# Side-chain swaps in a minibinder against a Streptomyces barstar family protein

The target is a barstar family protein from Streptomyces, possibly a single domain of it: MRDSDGVFTQFYEALRLPDYFGWNWPALRDCLRDLHWIDAKHFLLTIDDADAVLSESPEEREILFRALNDAAKHWAAQPDLPGQEKASFHAVLLCPPDVEEELRRELRA

The starting design is a minibinder of 68 residues: MLSPEERRRLREELPVVVVSSKDAKSVLKVLRKAQKAYGGDPKSKISKSLADEEILAAFLRLIAAILQ

Here is the predicted structure of the unmutated complex.
């Protein structure tokens, strides 16, 4: 996932994004906050080699990380509904140990 | 087994997490159990795992232990 089209393709396939997906960052952000087409309550998203994702496009890499944080914050903020299990969204970013601390700082920036 | 309060707290504090390859084996084992139950493509760089409450609780407990 070295450019944005590669990233959108991976999300499109993994999350079975709907045909109306617009193939841009705002569209991805909206999809991560919705996910109604998947019959599940708990989403655990795994991103392999997260230190290399968009490494040559730092502005888009920042946008991606903010979209992940925004989605997680959105799902955590949803109210509990009586008689229904609250949905959740978590993303796991995998990386080598030598870049772990740096990646955590970047994610919090 | 997590109490409901602990599960709620961890859901709010661990929305997006970084796991290095030294800890990834344990995390991936839990996630592969979910993938086996619900499908997934192991070659993909991005994988979704769908979890029930039991798998989610196991995931959150493991992440909390790693971060301590």
């Amino acid at each position: 996932m070295r450019d944005s089209d590669g990233v959108f393709t991976q999300f499109y396939e993994a999350l079975r994004l709907p045909d109306y997906f617009g193939w841009n960052w705002p569209a991805l952000r909206d999809c991560l906050r919705d996910l109604h087409w998947i019959d599940a309550k708990h989403f655990l998203l795994t991103i392999d080699d997260a230190d290399a994702v968009l490494s040559e496009s730092p502005e888009e890499r920042e946008i991606l990380f903010r979209a992940l944080n925004d989605a997680a914050k959105h799902w955590a903020a949803q109210p509990d509904l009586p008689g229904q299990e609250k949905a959740s969204f978590h993303a796991v970013l995998l990386c080598p140990p030598d870049v772990e601390e740096e990646l955590r700082r970047e994610l919090r920036a | 087994m997590l109490s409901p309060e602990e599960r709620r707290r961890l859901r709010e504090e661990l929305p997006v997490v970084v796991v290095s390859s030294k800890d990834a084996k344990s995390v991936l084992k839990v996630l592969r159990k979910a993938q086996k139950a619900y499908g997934g493509d192991p070659k993909s760089k991005i994988s979704k795992s769908l979890a029930d409450e039991e798998i989610l609780a196991a995931f959150l407990r493991l992440i909390a232990a790693i971060l301590q």

All structures and outcomes here are computed predictions, not experimental measurements.

The binder holds the target with two strands, each paired with a target strand through backbone hydrogen bonds. Its first strand, around Val16 to Ser20, follows target Ala91 to Cys95. Its second, Ile46 to Ala51, follows target His42 to Thr46 and reaches toward the target helix bearing Gln10, Phe11 and Leu15. The binder's helices cover target Leu44, His90, Val92 and Leu94.

Each round makes one swap in the incumbent, the best design so far, and compares the two.

## Round 1: threonine in place of Ile46

Threonine in place of the binder's Ile46 brings a predicted loss of affinity. At the start of the second strand, isoleucine nestles among target Met1, Gln10, Phe11, Ala14 and Leu45. The variant cannot be placed reliably on the target, so its contacts are unknown. Threonine keeps the branched shape but is smaller and more polar, probably a poor trade in this largely greasy pocket. Ile46 stays.

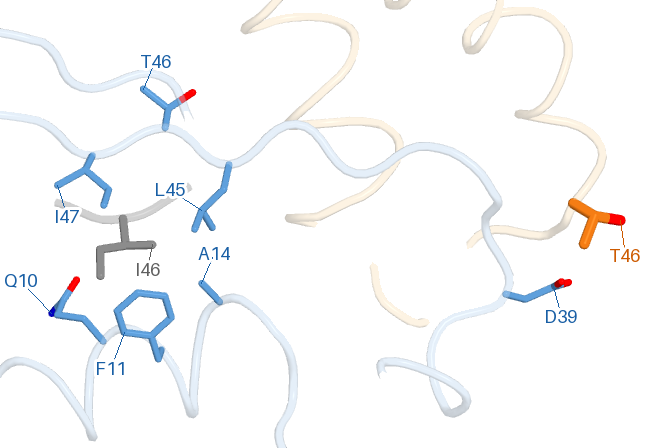
Threonine (orange) in place of Ile46 (gray), overlaid on the incumbent's pose, with target Gln10, Phe11, Ala14 and Leu45 in blue. Each close-up shows one of several predicted models, with close polar atoms joined by dashes; some don't hold up in repeat predictions, and the text doesn't count them.

## Round 2: tyrosine in place of Val18

In silico, tyrosine in place of Val18 should lower affinity for the target. This first-strand valine rests against target Glu100, Leu103 and Arg104, and its backbone hydrogen-bonds to that arginine. No trustworthy bound arrangement emerges for the variant. A plausible reading is that an aromatic ring needs more room than the target helix leaves, and the incumbent keeps its valine.

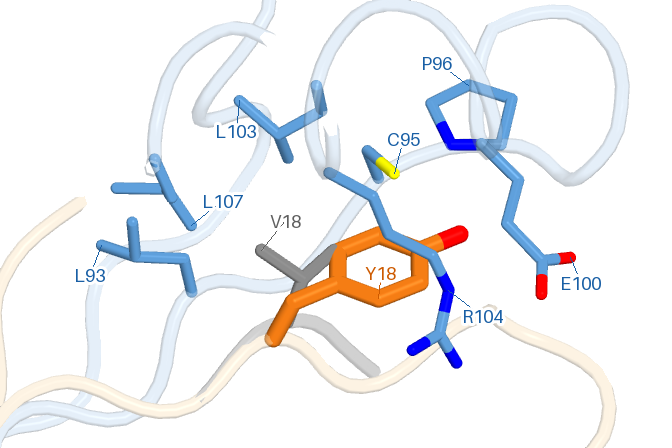
Tyrosine in place of Val18, near target Glu100, Leu103, Arg104 and Leu107.

## Round 3: arginine in place of Ile46

With arginine in place of Ile46, the modelled interaction loses strength against the incumbent. Again the complex is too uncertain to read. Arginine would bring a long, charged side chain to the spot where isoleucine meets target Phe11 and Leu45, and burying a charge there is likely to be costly. The starting design remains the incumbent.

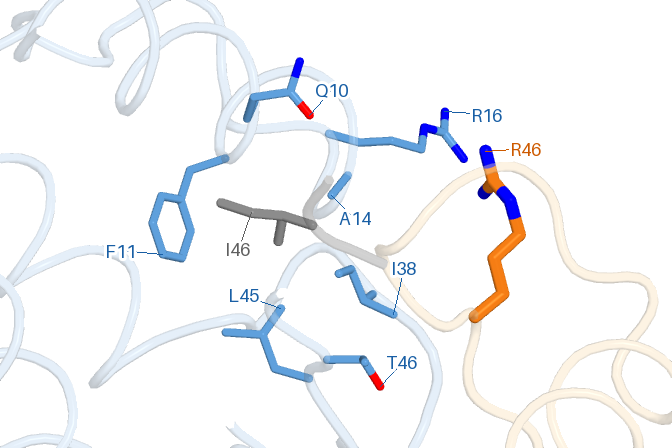
Arginine in place of Ile46, overlaid on the incumbent's pose beside target Gln10, Phe11, Ala14 and Arg16.

## Round 4: arginine in place of Ser21

Arginine in place of Ser21 makes a better binder, by prediction. Serine, at the start of the binder's second helix, offers only a backbone hydrogen bond to target Cys95. Arginine keeps that bond and extends to form salt bridges with target Asp48 and Asp49.

Elsewhere, binder Arg11 lets go of target Lys86, and binder Asp41 comes near the similarly charged target Glu13. The gain may come from a larger side chain reaching surface that serine cannot, though this swap does not separate size from charge. Arg21 is carried forward.

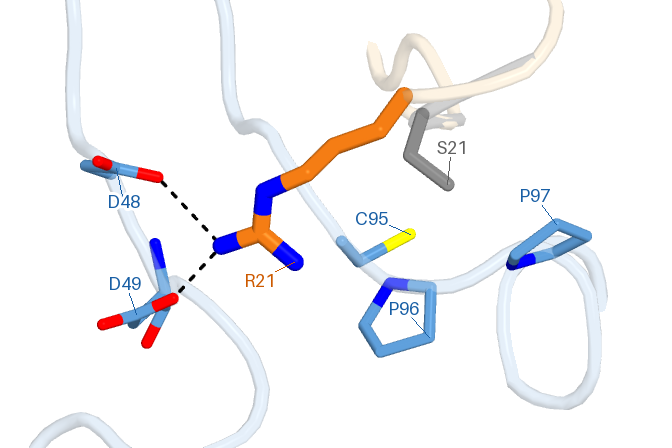
Arginine in place of Ser21, with target Asp48, Asp49 and Cys95.

## Round 5: threonine in place of Leu56

Predicted affinity falls with threonine in place of Leu56. From the binder's third helix, leucine leans on target His42, whereas threonine only grazes that histidine and target Ser88. The hydrogen bond from binder Glu53 to His42 also disappears, as does side-by-side contact between binder Lys45 and target Asp48. Threonine's shorter reach probably leaves the histidine less well covered, and it is generally less suited to helices. Leu56 stays.

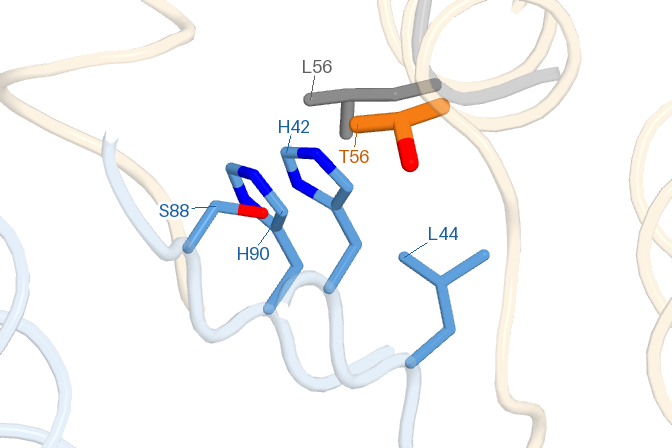
Threonine in place of Leu56, near target His42, Leu44, Ser88 and His90.

## Round 6: serine in place of Ala51

In silico, serine in place of Ala51 should lower affinity sharply. Alanine ends the second strand, pairing its backbone with target His42 and setting its methyl group against target Leu44. The serine variant yields no dependable pose. Its hydroxyl may be unwelcome beside the leucine, but there are no contacts to explain so large a drop. The swap is discarded.

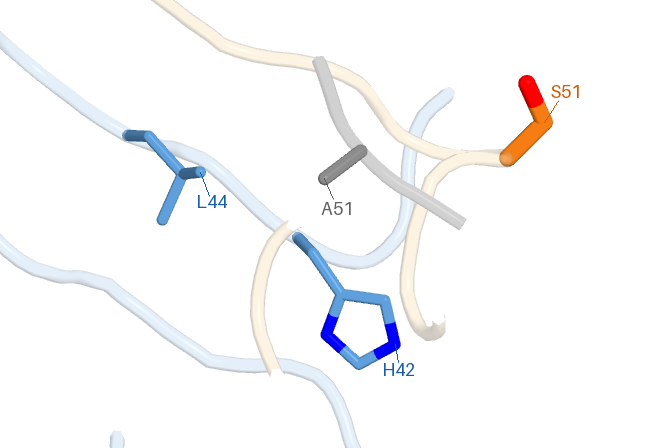
Serine in place of Ala51, overlaid on the incumbent's pose next to target His42 and Leu44.

## Round 7: isoleucine in place of Lys48

With isoleucine in place of Lys48, the computed interaction gains strength over the incumbent. Lysine, midway along the second strand, touches target Leu15 and Ile38 and hydrogen-bonds to the backbone of target Ala14, but its positive charge sits near target Arg16. Isoleucine gives up that bond and settles against target Leu15 and Phe43.

Nearby, binder Tyr38 gains contact with target Arg16 and Ile38, and binder Lys45 with target Met1, while binder Ile46 loses touch with target Leu45. Removing a repulsion and supplying a hydrophobic, strand-friendly side chain probably both help. Ile48 joins Arg21 in the incumbent.

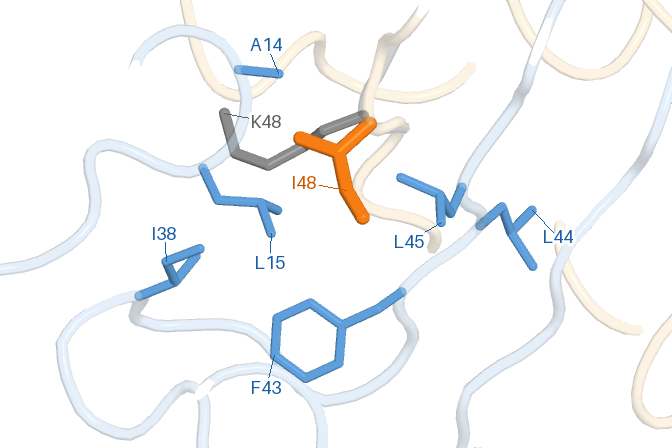
Isoleucine in place of Lys48, among target Ala14, Leu15, Ile38 and Phe43.

## Round 8: methionine in place of Val19

Methionine in place of Val19 makes no real change in predicted binding. The first strand keeps its backbone bonds to target Leu93 and Cys95, although methionine does not reproduce valine's side-chain contacts with target Val92 and Leu94. This suggests that backbone pairing matters more here than the exact side-chain fit. A tie leaves the incumbent as it is.

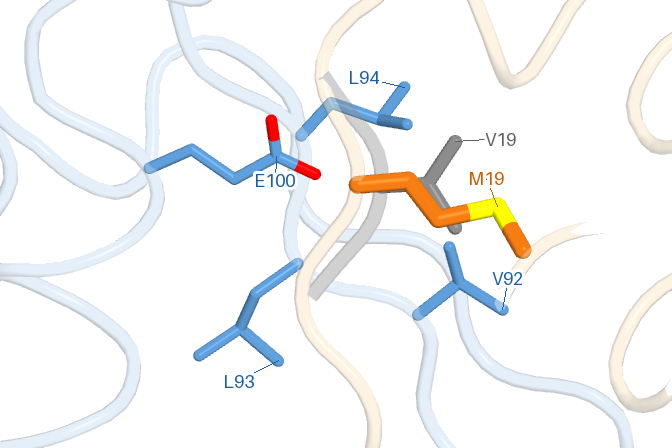
Methionine in place of Val19, alongside target Val92, Leu93 and Leu94.

## Round 9: isoleucine in place of Tyr38

The variant with isoleucine in place of Tyr38 comes out about level in predicted affinity. From a binder loop, tyrosine lies across target Ala14, Leu15, Arg16 and Ile38. The replacement misses target Ile38 but reaches the rest, and binder Ile46 picks up target Ala14. An aromatic ring appears dispensable here, but with nothing gained, Tyr38 stays.

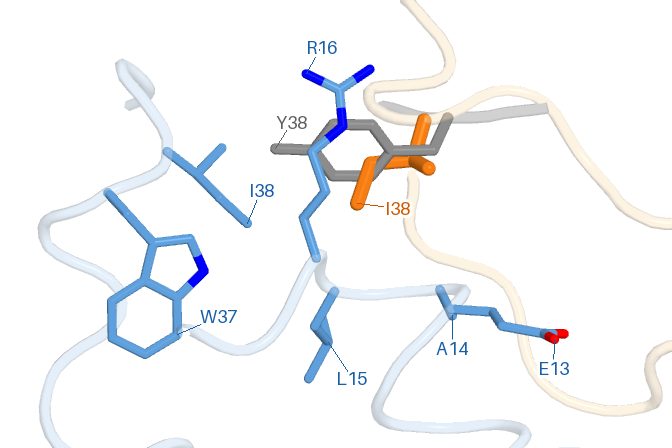
Isoleucine in place of binder Tyr38, facing target Ala14, Leu15, Arg16 and Ile38.

## Round 10: histidine in place of Arg21

In silico, histidine in place of Arg21 should leave affinity about where it is. The salt bridges to target Asp48 and Asp49 vanish, yet histidine keeps the backbone bond and close contact with target Cys95 and also meets target Pro96. The salt bridges therefore seem optional: either of these larger residues may engage enough surface, each in its own way. The incumbent retains Arg21.

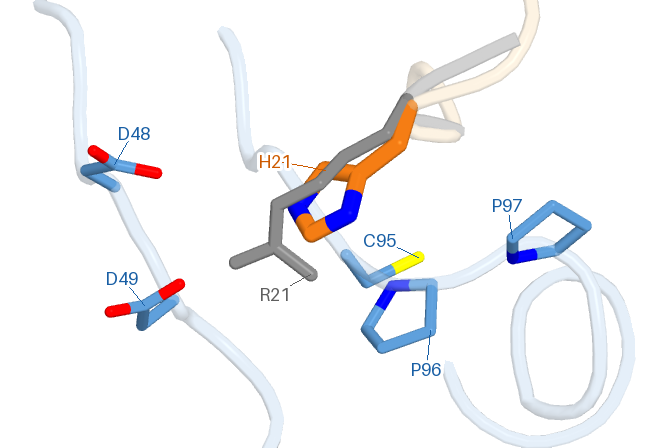
Histidine in place of Arg21, with target Asp48, Asp49, Cys95 and Pro96.

## Round 11: alanine in place of Ser47

With alanine in place of Ser47, the modelled interaction keeps roughly the incumbent's strength. Both residues link the second strand to target Thr46 through the backbone, and no other contacts change. The serine hydroxyl apparently adds little to the interface. Ser47 remains.

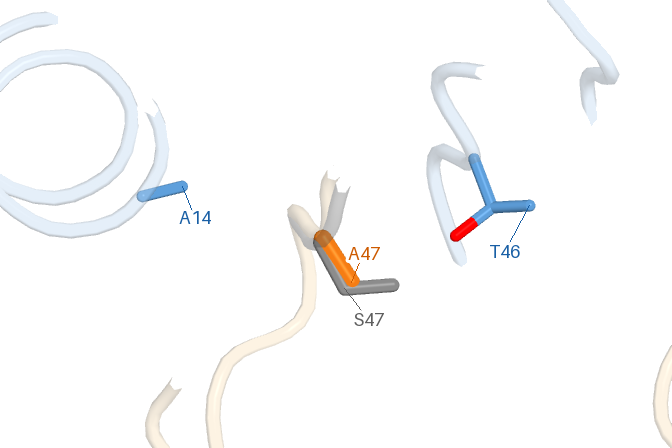
Alanine in place of Ser47, near target Ala14 and Thr46.

## Round 12: glutamine in place of Ile46

Glutamine in place of Ile46 is predicted to make a worse binder. It still touches target Met1 and Phe11 and adds target Ile47, but contact with target Gln10 is lost, along with the hydrogen bonds that binder residues 44, 45 and 46 make to it. Threonine, arginine and glutamine differ in size and charge, so their shared polarity is the likeliest common problem. Ile46 holds its place.

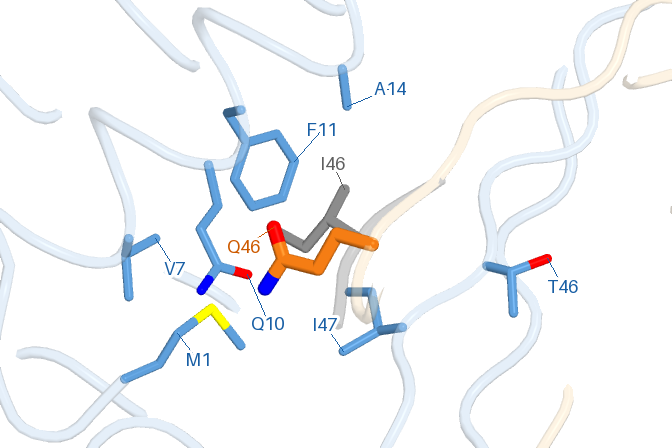
Glutamine in place of Ile46, among target Met1, Gln10, Phe11 and Ile47.

## Round 13: threonine in place of Ala51

Threonine in place of Ala51 leads to a loss in predicted affinity. It preserves the backbone bond to target His42 and the contact with target Leu44, and now presses against the histidine too. Meanwhile, binder Phe59 parts from target His90. Crowding could contribute, but the smaller serine also fares badly, which points toward a hydroxyl being unsuitable here. Ala51 stays.

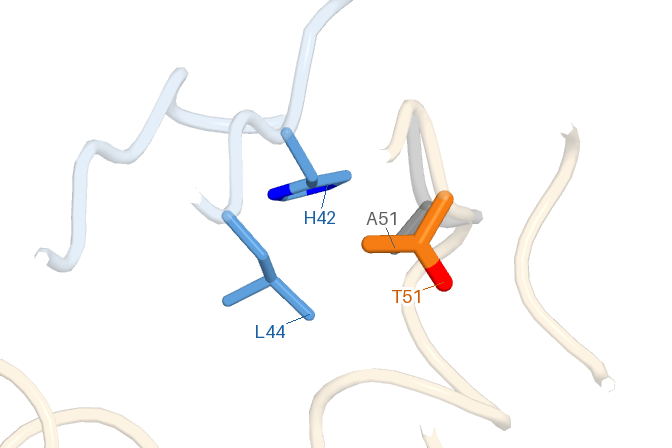
Threonine in place of Ala51, beside target His42 and Leu44.

## Round 14: arginine in place of Lys45

In silico, arginine in place of Lys45 should not appreciably alter affinity. In the loop before the second strand, either residue forms a salt bridge with target Asp49 and uses its backbone to bond with target Gln10 and Asp48. Arginine trades contact with target Met1 for closer contact with Asp49. The two positive side chains seem to do the same job, and Lys45 is kept.

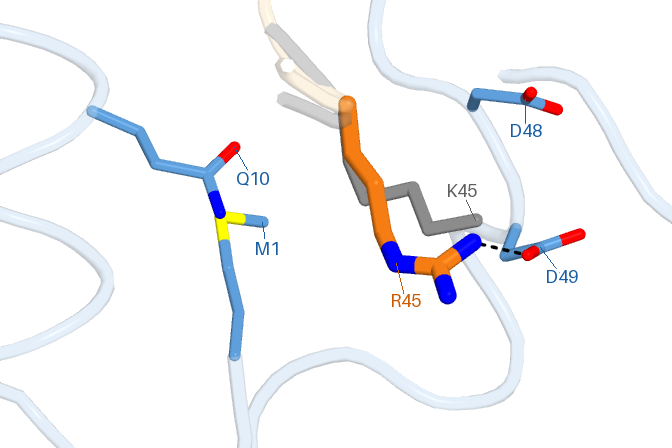
Arginine in place of Lys45, with target Met1, Gln10, Asp48 and Asp49.

## Round 15: arginine in place of Ile48

With arginine in place of Ile48, the interaction is expected to lose strength against the incumbent. Like the earlier lysine, arginine hydrogen-bonds to the backbone of target Ala14 and puts positive charge near target Arg16. Contact with target Phe43 goes, and binder Tyr38 pulls away from target Arg16 and Ile38. The hydrogen bond apparently cannot repay the repulsion and lost packing, so Ile48 stays.

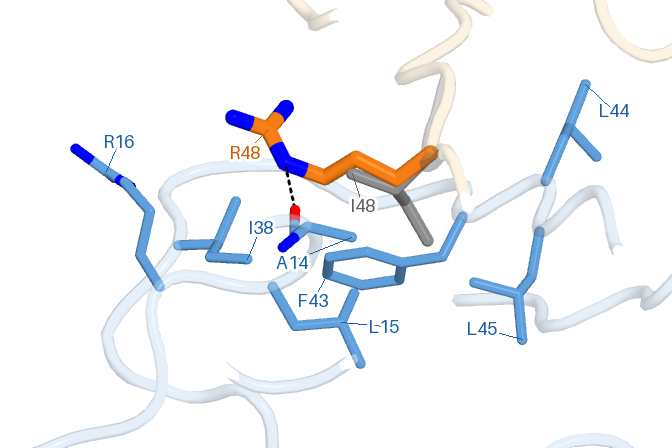
Arginine in place of Ile48, near target Ala14, Leu15, Arg16 and Phe43.

## Round 16: phenylalanine in place of Tyr38

Phenylalanine in place of Tyr38 gives essentially no change in computed binding. The ring still lies against target Leu15, Arg16 and Ile38. It no longer reaches target Ala14, which binder Ile46 now touches. Together with the isoleucine result, this suggests that nonpolar bulk is enough and the hydroxyl is optional. The incumbent keeps Tyr38.

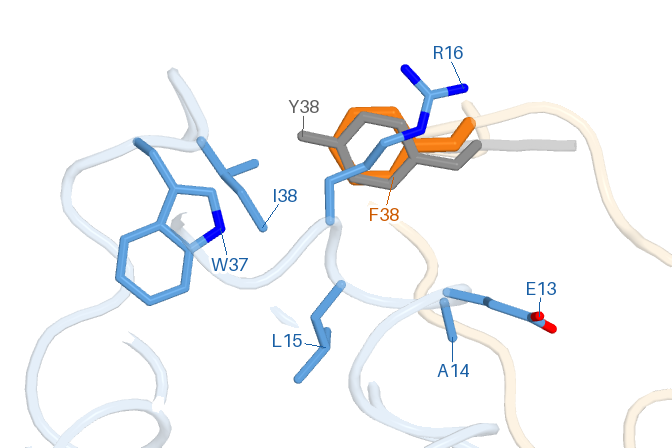
Phenylalanine in place of Tyr38, facing target Ala14, Leu15, Arg16 and Ile38.

## Round 17: leucine in place of Pro15

Leucine in place of the binder's Pro15 brings a large gain in predicted affinity. In the loop entering the first strand, proline touches target Ala72 and makes a backbone bond with target Ala91. Leucine keeps both and extends along the target helix to Lys73.

Farther away, binder Ala24 meets target Leu94, and binder Asp23 no longer sits near the negative charge of target Glu100. Longer reach and release from proline's rigid backbone may together let this whole stretch seat better. The swap is carried forward.

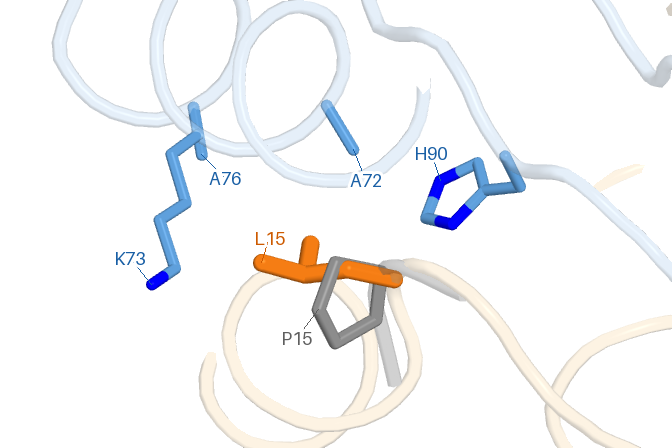
Leucine in place of Pro15, with target Ala72, Lys73, Ala76 and His90.

## The resulting design

The best design combines leucine in place of Pro15, arginine in place of Ser21 and isoleucine in place of Lys48: MLSPEERRRLREELLVVVVSRKDAKSVLKVLRKAQKAYGGDPKSKISISLADEEILAAFLRLIAAILQ

It is predicted to bind far better than the starting design, and its interface is modelled with confidence.

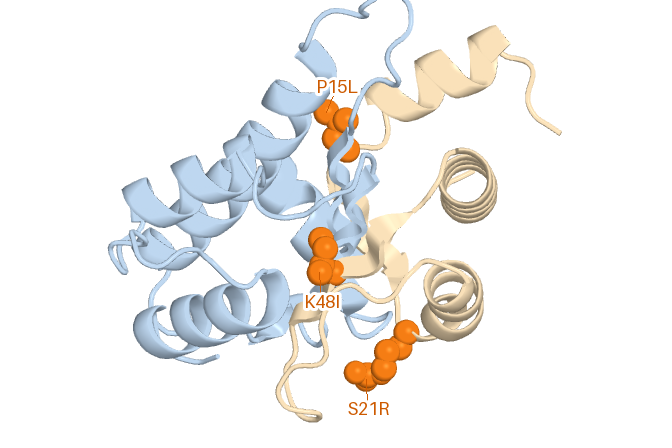
The whole final complex, with the target in pale blue, the binder in pale orange, and binder Leu15, Arg21 and Ile48 as orange spheres.

## What this target wants from a binder

The predictions favor two strands paired with the target's backbone, supported by well-fitted hydrophobic side chains. Along the first, they favor leucine over proline at binder position 15, against target Ala72 and Lys73, and compact valine over tyrosine at 18. Position 21 appears to benefit from more reach than serine offers, with arginine and histidine serving about equally.

On the second strand, the predictions favor isoleucine at binder position 46, beside target Phe11, and at 48, beside target Leu15 and Phe43. Around target His42, they prefer alanine at binder position 51 and leucine at 56. Binder positions 19, 38, 45 and 47 tolerate the alternatives tried, although those all keep hydrophobic bulk at 19 and 38, positive charge at 45 and small size at 47.

The swaps to avoid, on these predictions, put polar or charged residues at binder position 46, positive charge at 48 near target Arg16, a hydroxyl at 51, or short, polar threonine at 56.